Designing a small binder for an HPF/RaiA family protein

A phenylalanine sits on a strand of the target, an HPF/RaiA family ribosome-associated protein from Holophagaceae, offering its ring to a 90-residue minibinder. All structures and outcomes here are computed, and none is measured.

Target sequence: MKILLKSLGFNAGEALHQHAVSRLGSALEHWGDRLEGAVVRIMDANGPRGGVDKVCSIQIALPHRAFVVVTAAASDYYAAVDLAIHRACRATARAIGRLAQTKGRGGSWPLAAFE

Starting binder: MDDEEVKKIVKKLFKEIKEVLKEDDEDSADDFSDKVNQLLNLIPEFAYKSKEIRKYFKKIVKKLRKKYGGKKYFSGEIDALEDELKEVDN

Backbone model:
Amino acid sequence: MKILLKSLGFNAGEALHQHAVSRLGSALEHWGDRLEGAVVRIMDANGPRGGVDKVCSIQIALPHRAFVVVTAAASDYYAAVDLAIHRACRATARAIGRLAQTKGRGGSWPLAAFE
Amino acid sequence: MDDEEVKKIVKKLFKEIKEVLKEDDEDSADDFSDKVNQLLNLIPEFAYKSKEIRKYFKKIVKKLRKKYGGKKYFSGEIDALEDELKEVDN
Repeated sequence: MKILLKSLGFNAGEALHQHAVSRLGSALEHWGDRLEGAVVRIMDANGPRGGVDKVCSIQIALPHRAFVVVTAAASDYYAAVDLAIHRACRATARAIGRLAQTKGRGGSWPLAAFE
Repeated sequence: MDDEEVKKIVKKLFKEIKEVLKEDDEDSADDFSDKVNQLLNLIPEFAYKSKEIRKYFKKIVKKLRKKYGGKKYFSGEIDALEDELKEVDN
């Protein structure tokens, strides 16, 4: 699965890049080719305000032009990435489950999947 | 499925999103993401088919941005909704 990392407003070091790509790849591995790719976006949302200001969003491409997006925030880039990965796994499982159920029912996809 | 049925589902999802945000806890963040992702995946299926549906989606996404766009758990999901609607316009 192809994973692209984008750091917005800062230069991500190789360590953060490898952390995000390796951990997300391992976390999503069992879905195999059903996942068409992912984009990880990392940014410093608050800047001068401080606090919980590192934001990570993950977008994962699914079949039939479906996809999921999740967001997490933390005071540390690694923590934000880890939390976003955890949420991405849960969101992906829910979305794939809906796609499988809708295909098995026929008819009103994708609206049936979201009821 | 006709436009009125689609609008009804979208309106229901929007109401559910607002209810989830009243709880303001960790489970609420996952439920929010789940509901917004459901809305997000309706856009490519239905917004191409009708100007009326496309306009309705834009209205709902605008409300989400206005009301919730500053919250730490929502920025990526709301950005994705807006980006997907830009793709439909082209």

That phenylalanine is F67. The binder's helices 2 and 4 lie against its strand, and helix 2 also reaches the target's R87, R90, R94 and R98. Mutations always refer to the binder. Each variant is built on and compared with the working design, the best so far.

The first variant is S28V+P44M+L64Y. In helix 2, P44 grazes the target's R65, while S28, like L64 in helix 3, makes no lasting contact. How does it fare against the starting binder?

Prediction: It fares better and becomes the working design. The binder shifts, M44 and N41 settle against the target's F67, and D83 pairs with its R41. Methionine probably suits both the helix and the ring better than proline, though the three mutations share the credit.

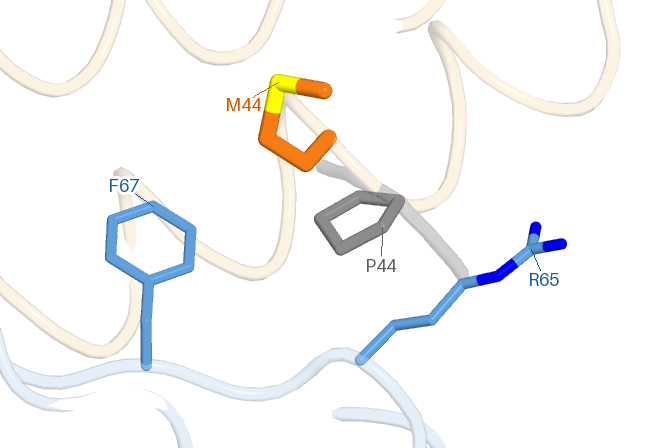
P44M beside the target's R65 and F67, with the old side chain gray, the new one orange and target residues blue. Dashes in these pictures mark polar contacts in a single prediction; some don't hold up in repeat predictions, and the text doesn't count them.

Next is N37S+Q38E+E45P+A80V. N37 hydrogen-bonds to the backbone of the target's V69, Q38 touches its W109 and F114, E45 is free, and A80 in helix 4 meets its Q59 and V69. Will the target be bound less tightly?

Prediction: Yes, far less tightly. No reliable binding arrangement emerges. Proline may disrupt helix 2, but any of these mutations could contribute.

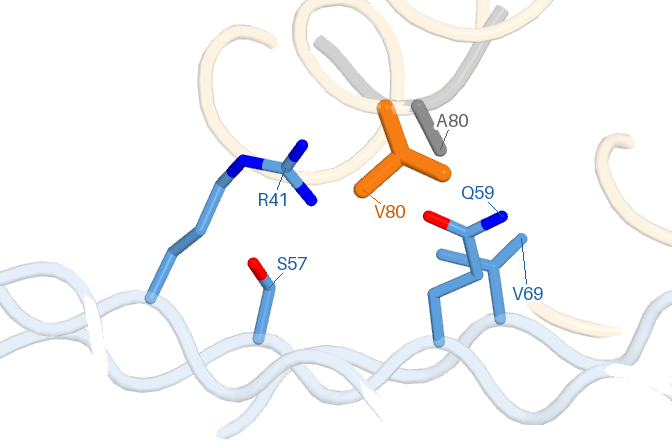
A80V with the target's R41, S57, Q59 and V69.

E84S alters a helix 4 glutamate that hydrogen-bonds to the target's Q59 and rests on F67. Does it show enhanced affinity?

Prediction: No, greatly diminished. S84 keeps neither contact, the binder shifts, and its N41 leaves F67. Serine seems too short to stand in for glutamate's carbon chain and polar tip.

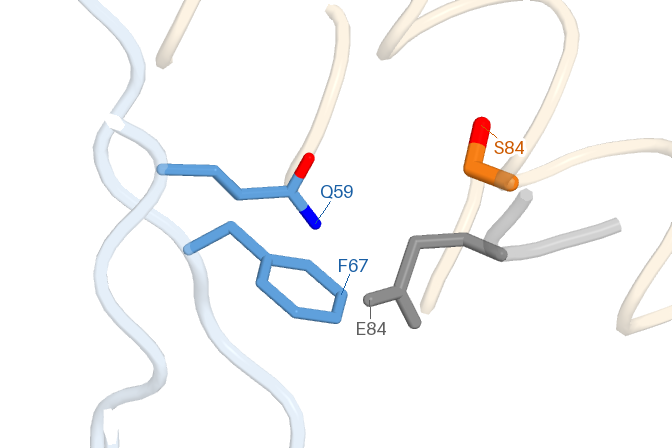
E84S with the target's Q59 and F67.

N37S+E45I+A80V revisits the free E45, along with N37 and A80, which flank the target's V69. Could it cost the binder some grip?

Prediction: Yes, the grip loosens sharply. Again the model cannot place the binder with confidence. This happens without the proline, so suspicion falls on the recurring N37S and A80V.

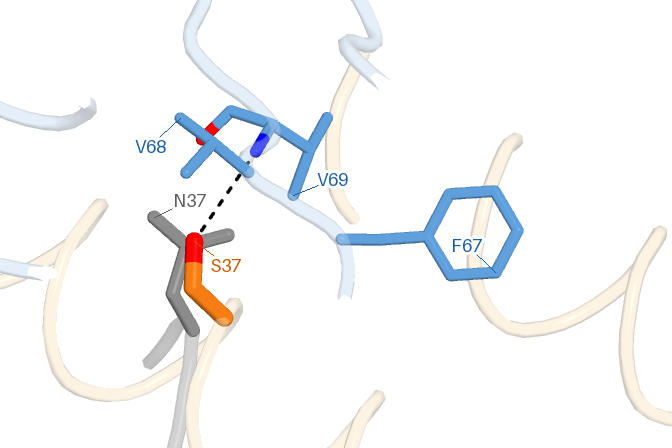
N37S with the target's F67, V68 and V69.

L42F changes a helix 2 leucine lying against the target's F114. How does it compare with the working design?

Prediction: It fares about equally, and L42 stays. The ring reaches the target's P110 and L111 as well as F114, so extra contact need not bring a gain.

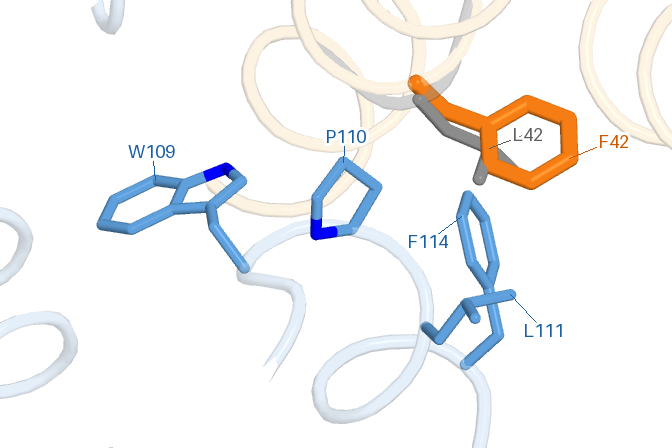
L42F with the target's W109, P110, L111 and F114.

In Q38V+Y48G+K72P, the original residues touch the target's W109 and F114, R65, and A73, respectively. Will binding be less tight?

Prediction: Yes, less tight. V38 finds the target's P110 and F114, but G48 gives up R65 and P72, in a loop, makes only glancing contacts. The binder shifts, breaking the polar links from D83 and E84, which may explain the decline.

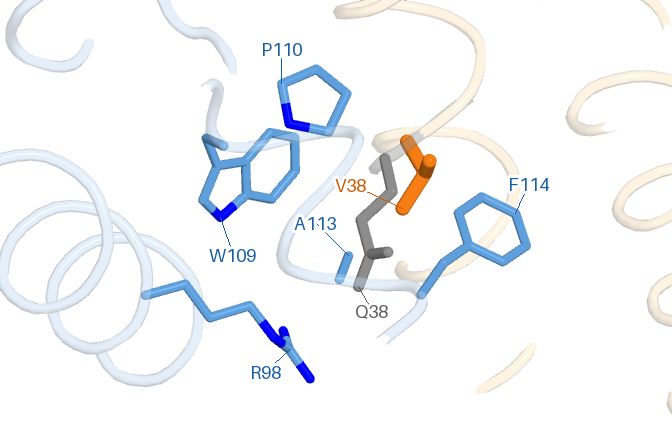
Q38V with the target's R98, W109, P110, A113 and F114.

Now consider M1A+L40Y+A80D+E84A. M1 touches the target's L111, L40 and E84 lie on F67, and A80 meets Q59 and V69. Is affinity enhanced?

Prediction: No, it is greatly diminished, with no dependable model of the complex. Shortening E84 is a likely cause, given E84S, and a charge beside the target's V69 may add to it.

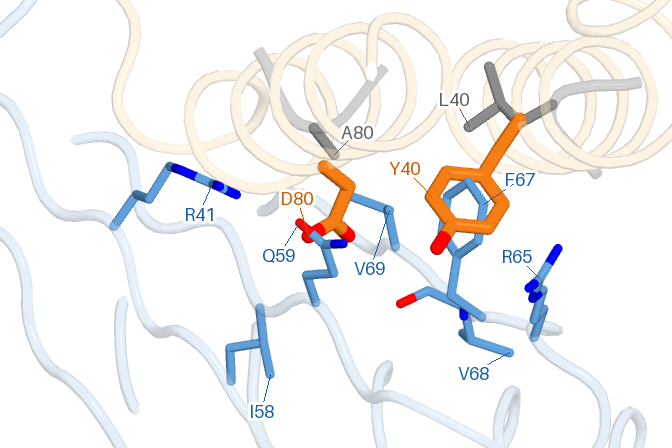
L40Y and A80D laid onto the earlier design's pose, with the target's R41, Q59, F67 and V69.

L40F+L42D+K72R replaces residues touching the target's F67, F114 and A73, in that order. Could the binder lose some grip?

Prediction: Yes, the grip loosens. R72 keeps A73, but F40 only brushes F67, and D42 trades F114 for P110 and L111. An acid probably suits that oily patch poorly, though its effect is not isolated.

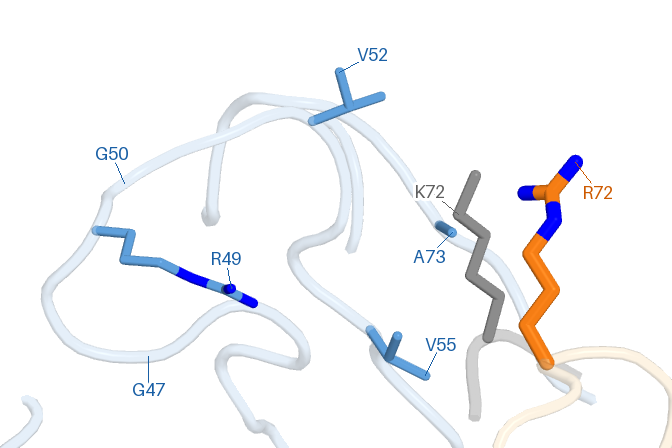
K72R with the target's V52, V55 and A73.

S75I changes a helix 4 serine that skims the target's M43 and V55. How does this variant fare?

Prediction: It fares better and becomes the working design. I75 only lightly touches M43, while the binder's K72 gains contact with V55. A nonpolar side chain may suit these surroundings, but the contacts explain little.

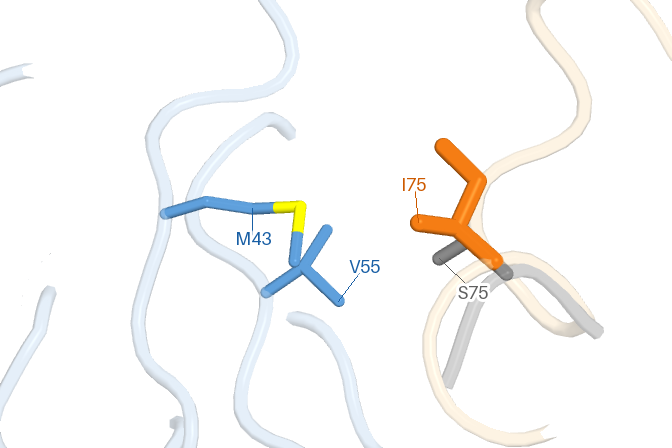
S75I with the target's M43 and V55.

In D27H+L40F+E77M+D83P, D27 starts out paired with the target's R87, and D83 with its K6 and R41. L40 covers F67 and V69, and E77 hydrogen-bonds to T71. Will the target be held less tightly?

Prediction: Yes, far less tightly. F40 keeps the leucine's partners, but those salt bridges and the hydrogen bond disappear. Their loss, plus a proline in helix 4, plausibly accounts for the drop.

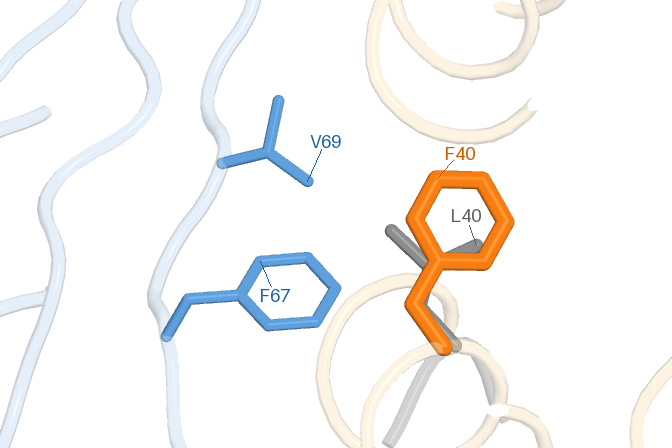
L40F with the target's F67 and V69.

Next comes L40M+E45I+E77H+D79S. L40 lies on the target's F67 and V69, and E77 bonds to T71. E45 grazes P110 and L111, and D79 grazes L8, R41 and M43. Does affinity rise?

Prediction: Yes, it is enhanced, and all four mutations enter the working design. M40 keeps F67, H77 keeps V69, S79 meets R41, and I45 rests on P110 and L111, a plausible match of nonpolar surfaces. The binder's E26 and D30 also pair with R87. No single mutation can claim the gain, but E77's hydrogen bond appears dispensable.

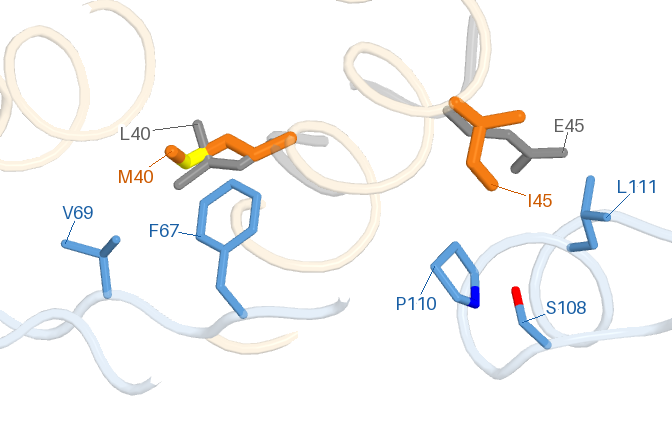
E45I and L40M with the target's F67, V69, P110 and L111.

K72P, now alone, replaces the loop lysine lying against the target's A45 and V55. Could this cost some grip?

Prediction: Yes, the grip loosens greatly. P72 merely skims them, and the binder's D34 loses the target's R94 and R98. Proline lacks lysine's reach and may also reshape the loop.

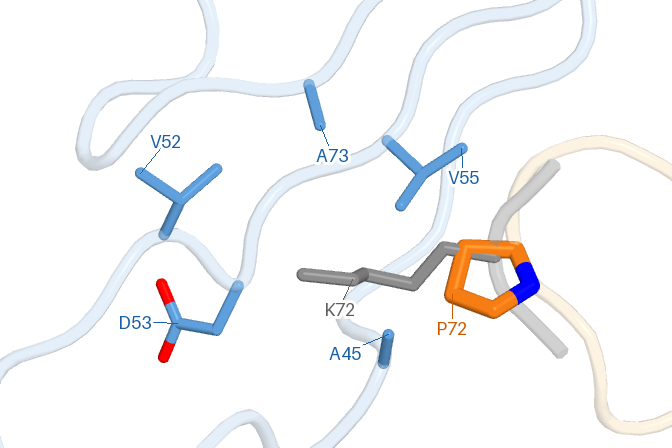
K72P with the target's A45, V52, V55 and A73.

N37T alters the asparagine that touches the target's V68 and V69 and bonds to the V69 backbone. How does it compare?

Prediction: It fares far worse. T37 keeps the hydrogen bond but no longer nestles against V69, and the binder's D34 leaves R94. Shape seems to matter here, since the bond alone is not enough.

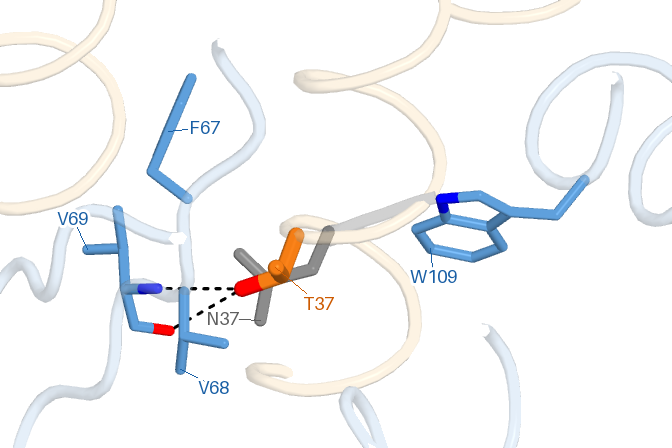
N37T with the target's F67, V68, V69 and W109.

N37T+Q38V+A80I also changes Q38, which touches the target's W109 and A113, and A80, which touches Q59. Will binding be less tight?

Prediction: Yes, far less tight. T37 keeps its backbone bond, V38 retains only A113, and I80 spreads to R41 and V69. N37T alone could explain the result, and the added contacts do not rescue it.

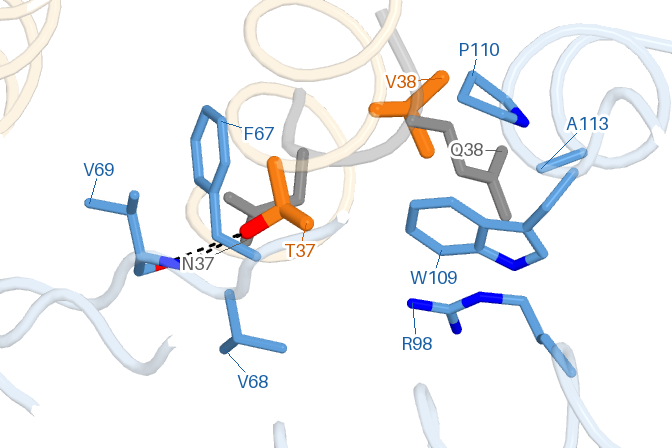
N37T and Q38V with the target's V68, V69, W109 and A113.

G76I replaces a helix 4 glycine just within reach of the target's R41, S57 and V69. Is affinity enhanced?

Prediction: No, greatly diminished. I76 touches the target's L8, R41, M43, V55 and S57, yet helix 2 loses the E26 salt bridge to R87. The added bulk may tilt the binder out of its fit.

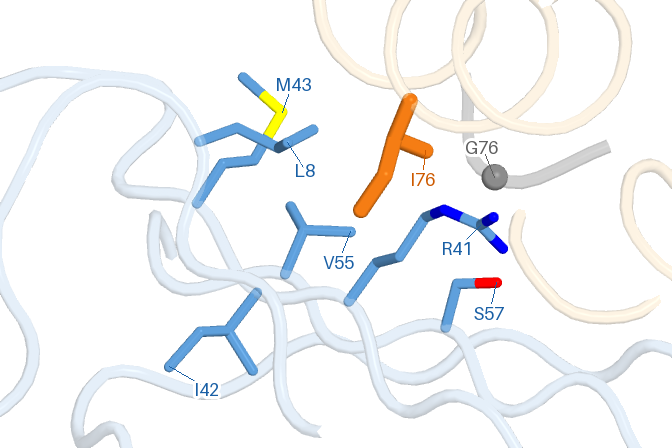
G76I with the target's L8, R41, M43, V55 and S57.

In E26P+D30N+S33Y+D83H, E26 and D30 start out paired with the target's R87, and D83 with K6 and R41, while S33 skims V69 and V70. Could the grip suffer?

Prediction: Yes, it loosens sharply, and no trustworthy placement is found. Removing acids at both ends of the interface is a likely cause, though the proline or the bulky tyrosine may contribute.

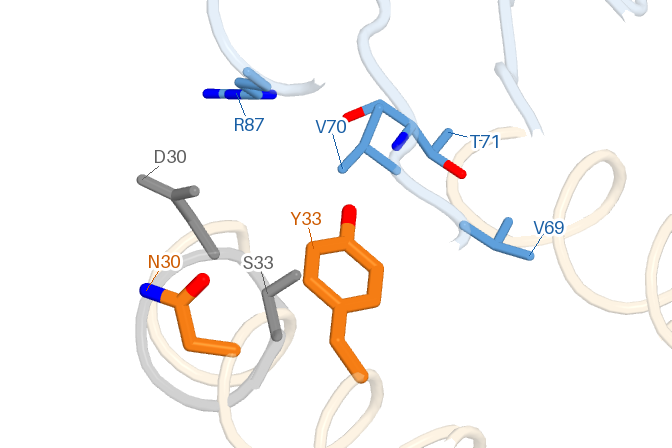
S33Y and D30N laid onto the earlier design's pose, with the target's V69, V70, T71 and R87.

L42K+I60E+G76I changes L42 on the target's F114, I60 in helix 3 away from the interface, and G76 near the target's strands. How does it fare?

Prediction: It fares far worse. K42 still touches F114, E60 meets no target residue, and I76 presses on M43, V55 and S57, while D30 loses its salt bridge to R87. G76I alone may suffice to explain this.

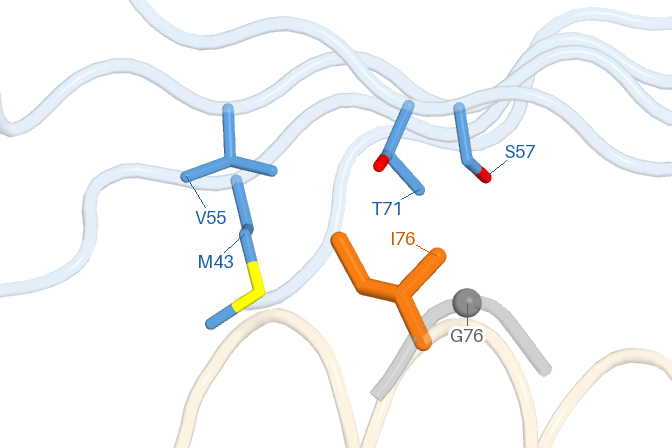
G76I with the target's M43, V55, S57 and T71.

The best design overall carries S28V+L40M+P44M+E45I+L64Y+S75I+E77H+D79S. It is predicted to bind far better than the start, with a confidently modelled interface.

Final binder: MDDEEVKKIVKKLFKEIKEVLKEDDEDVADDFSDKVNQLMNLIMIFAYKSKEIRKYFKKIVKKYRKKYGGKKYFIGHISALEDELKEVDN

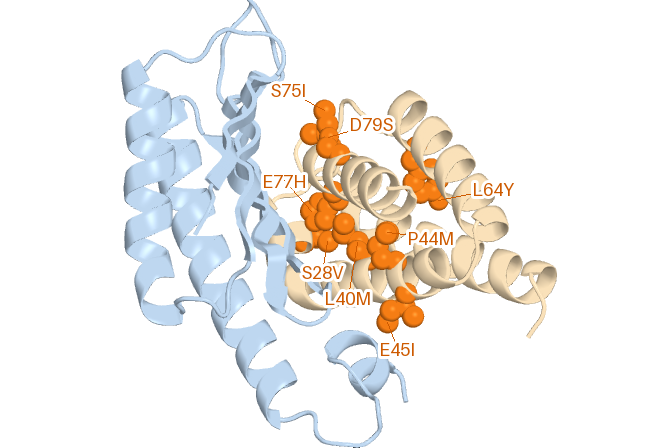
The final complex, with the target pale blue, the binder pale orange and side chains that differ from the start as orange spheres.

The predictions favor a binder that surrounds the target's F67 with flexible side chains, here M40, M44 and E84, the last also bonding to Q59. Binder N37 and N41 hydrogen-bond to that strand's backbone. Nonpolar residues at binder positions 42 and 45 suit the target's P110, L111 and F114, as isoleucine at 75 does near M43, and K72 supplies reach toward A45 and V55. Acids face the basic edges: E26 and D30 at the target's R87, D34 at R94 and R98, and D83 at K6 and R41.

The predictions disfavor serine at binder position 84, threonine at 37, proline at 72 and isoleucine in place of G76, each tested alone. Combined mutations also caution against enlarging A80, placing an aromatic ring at 40, or removing the paired acids.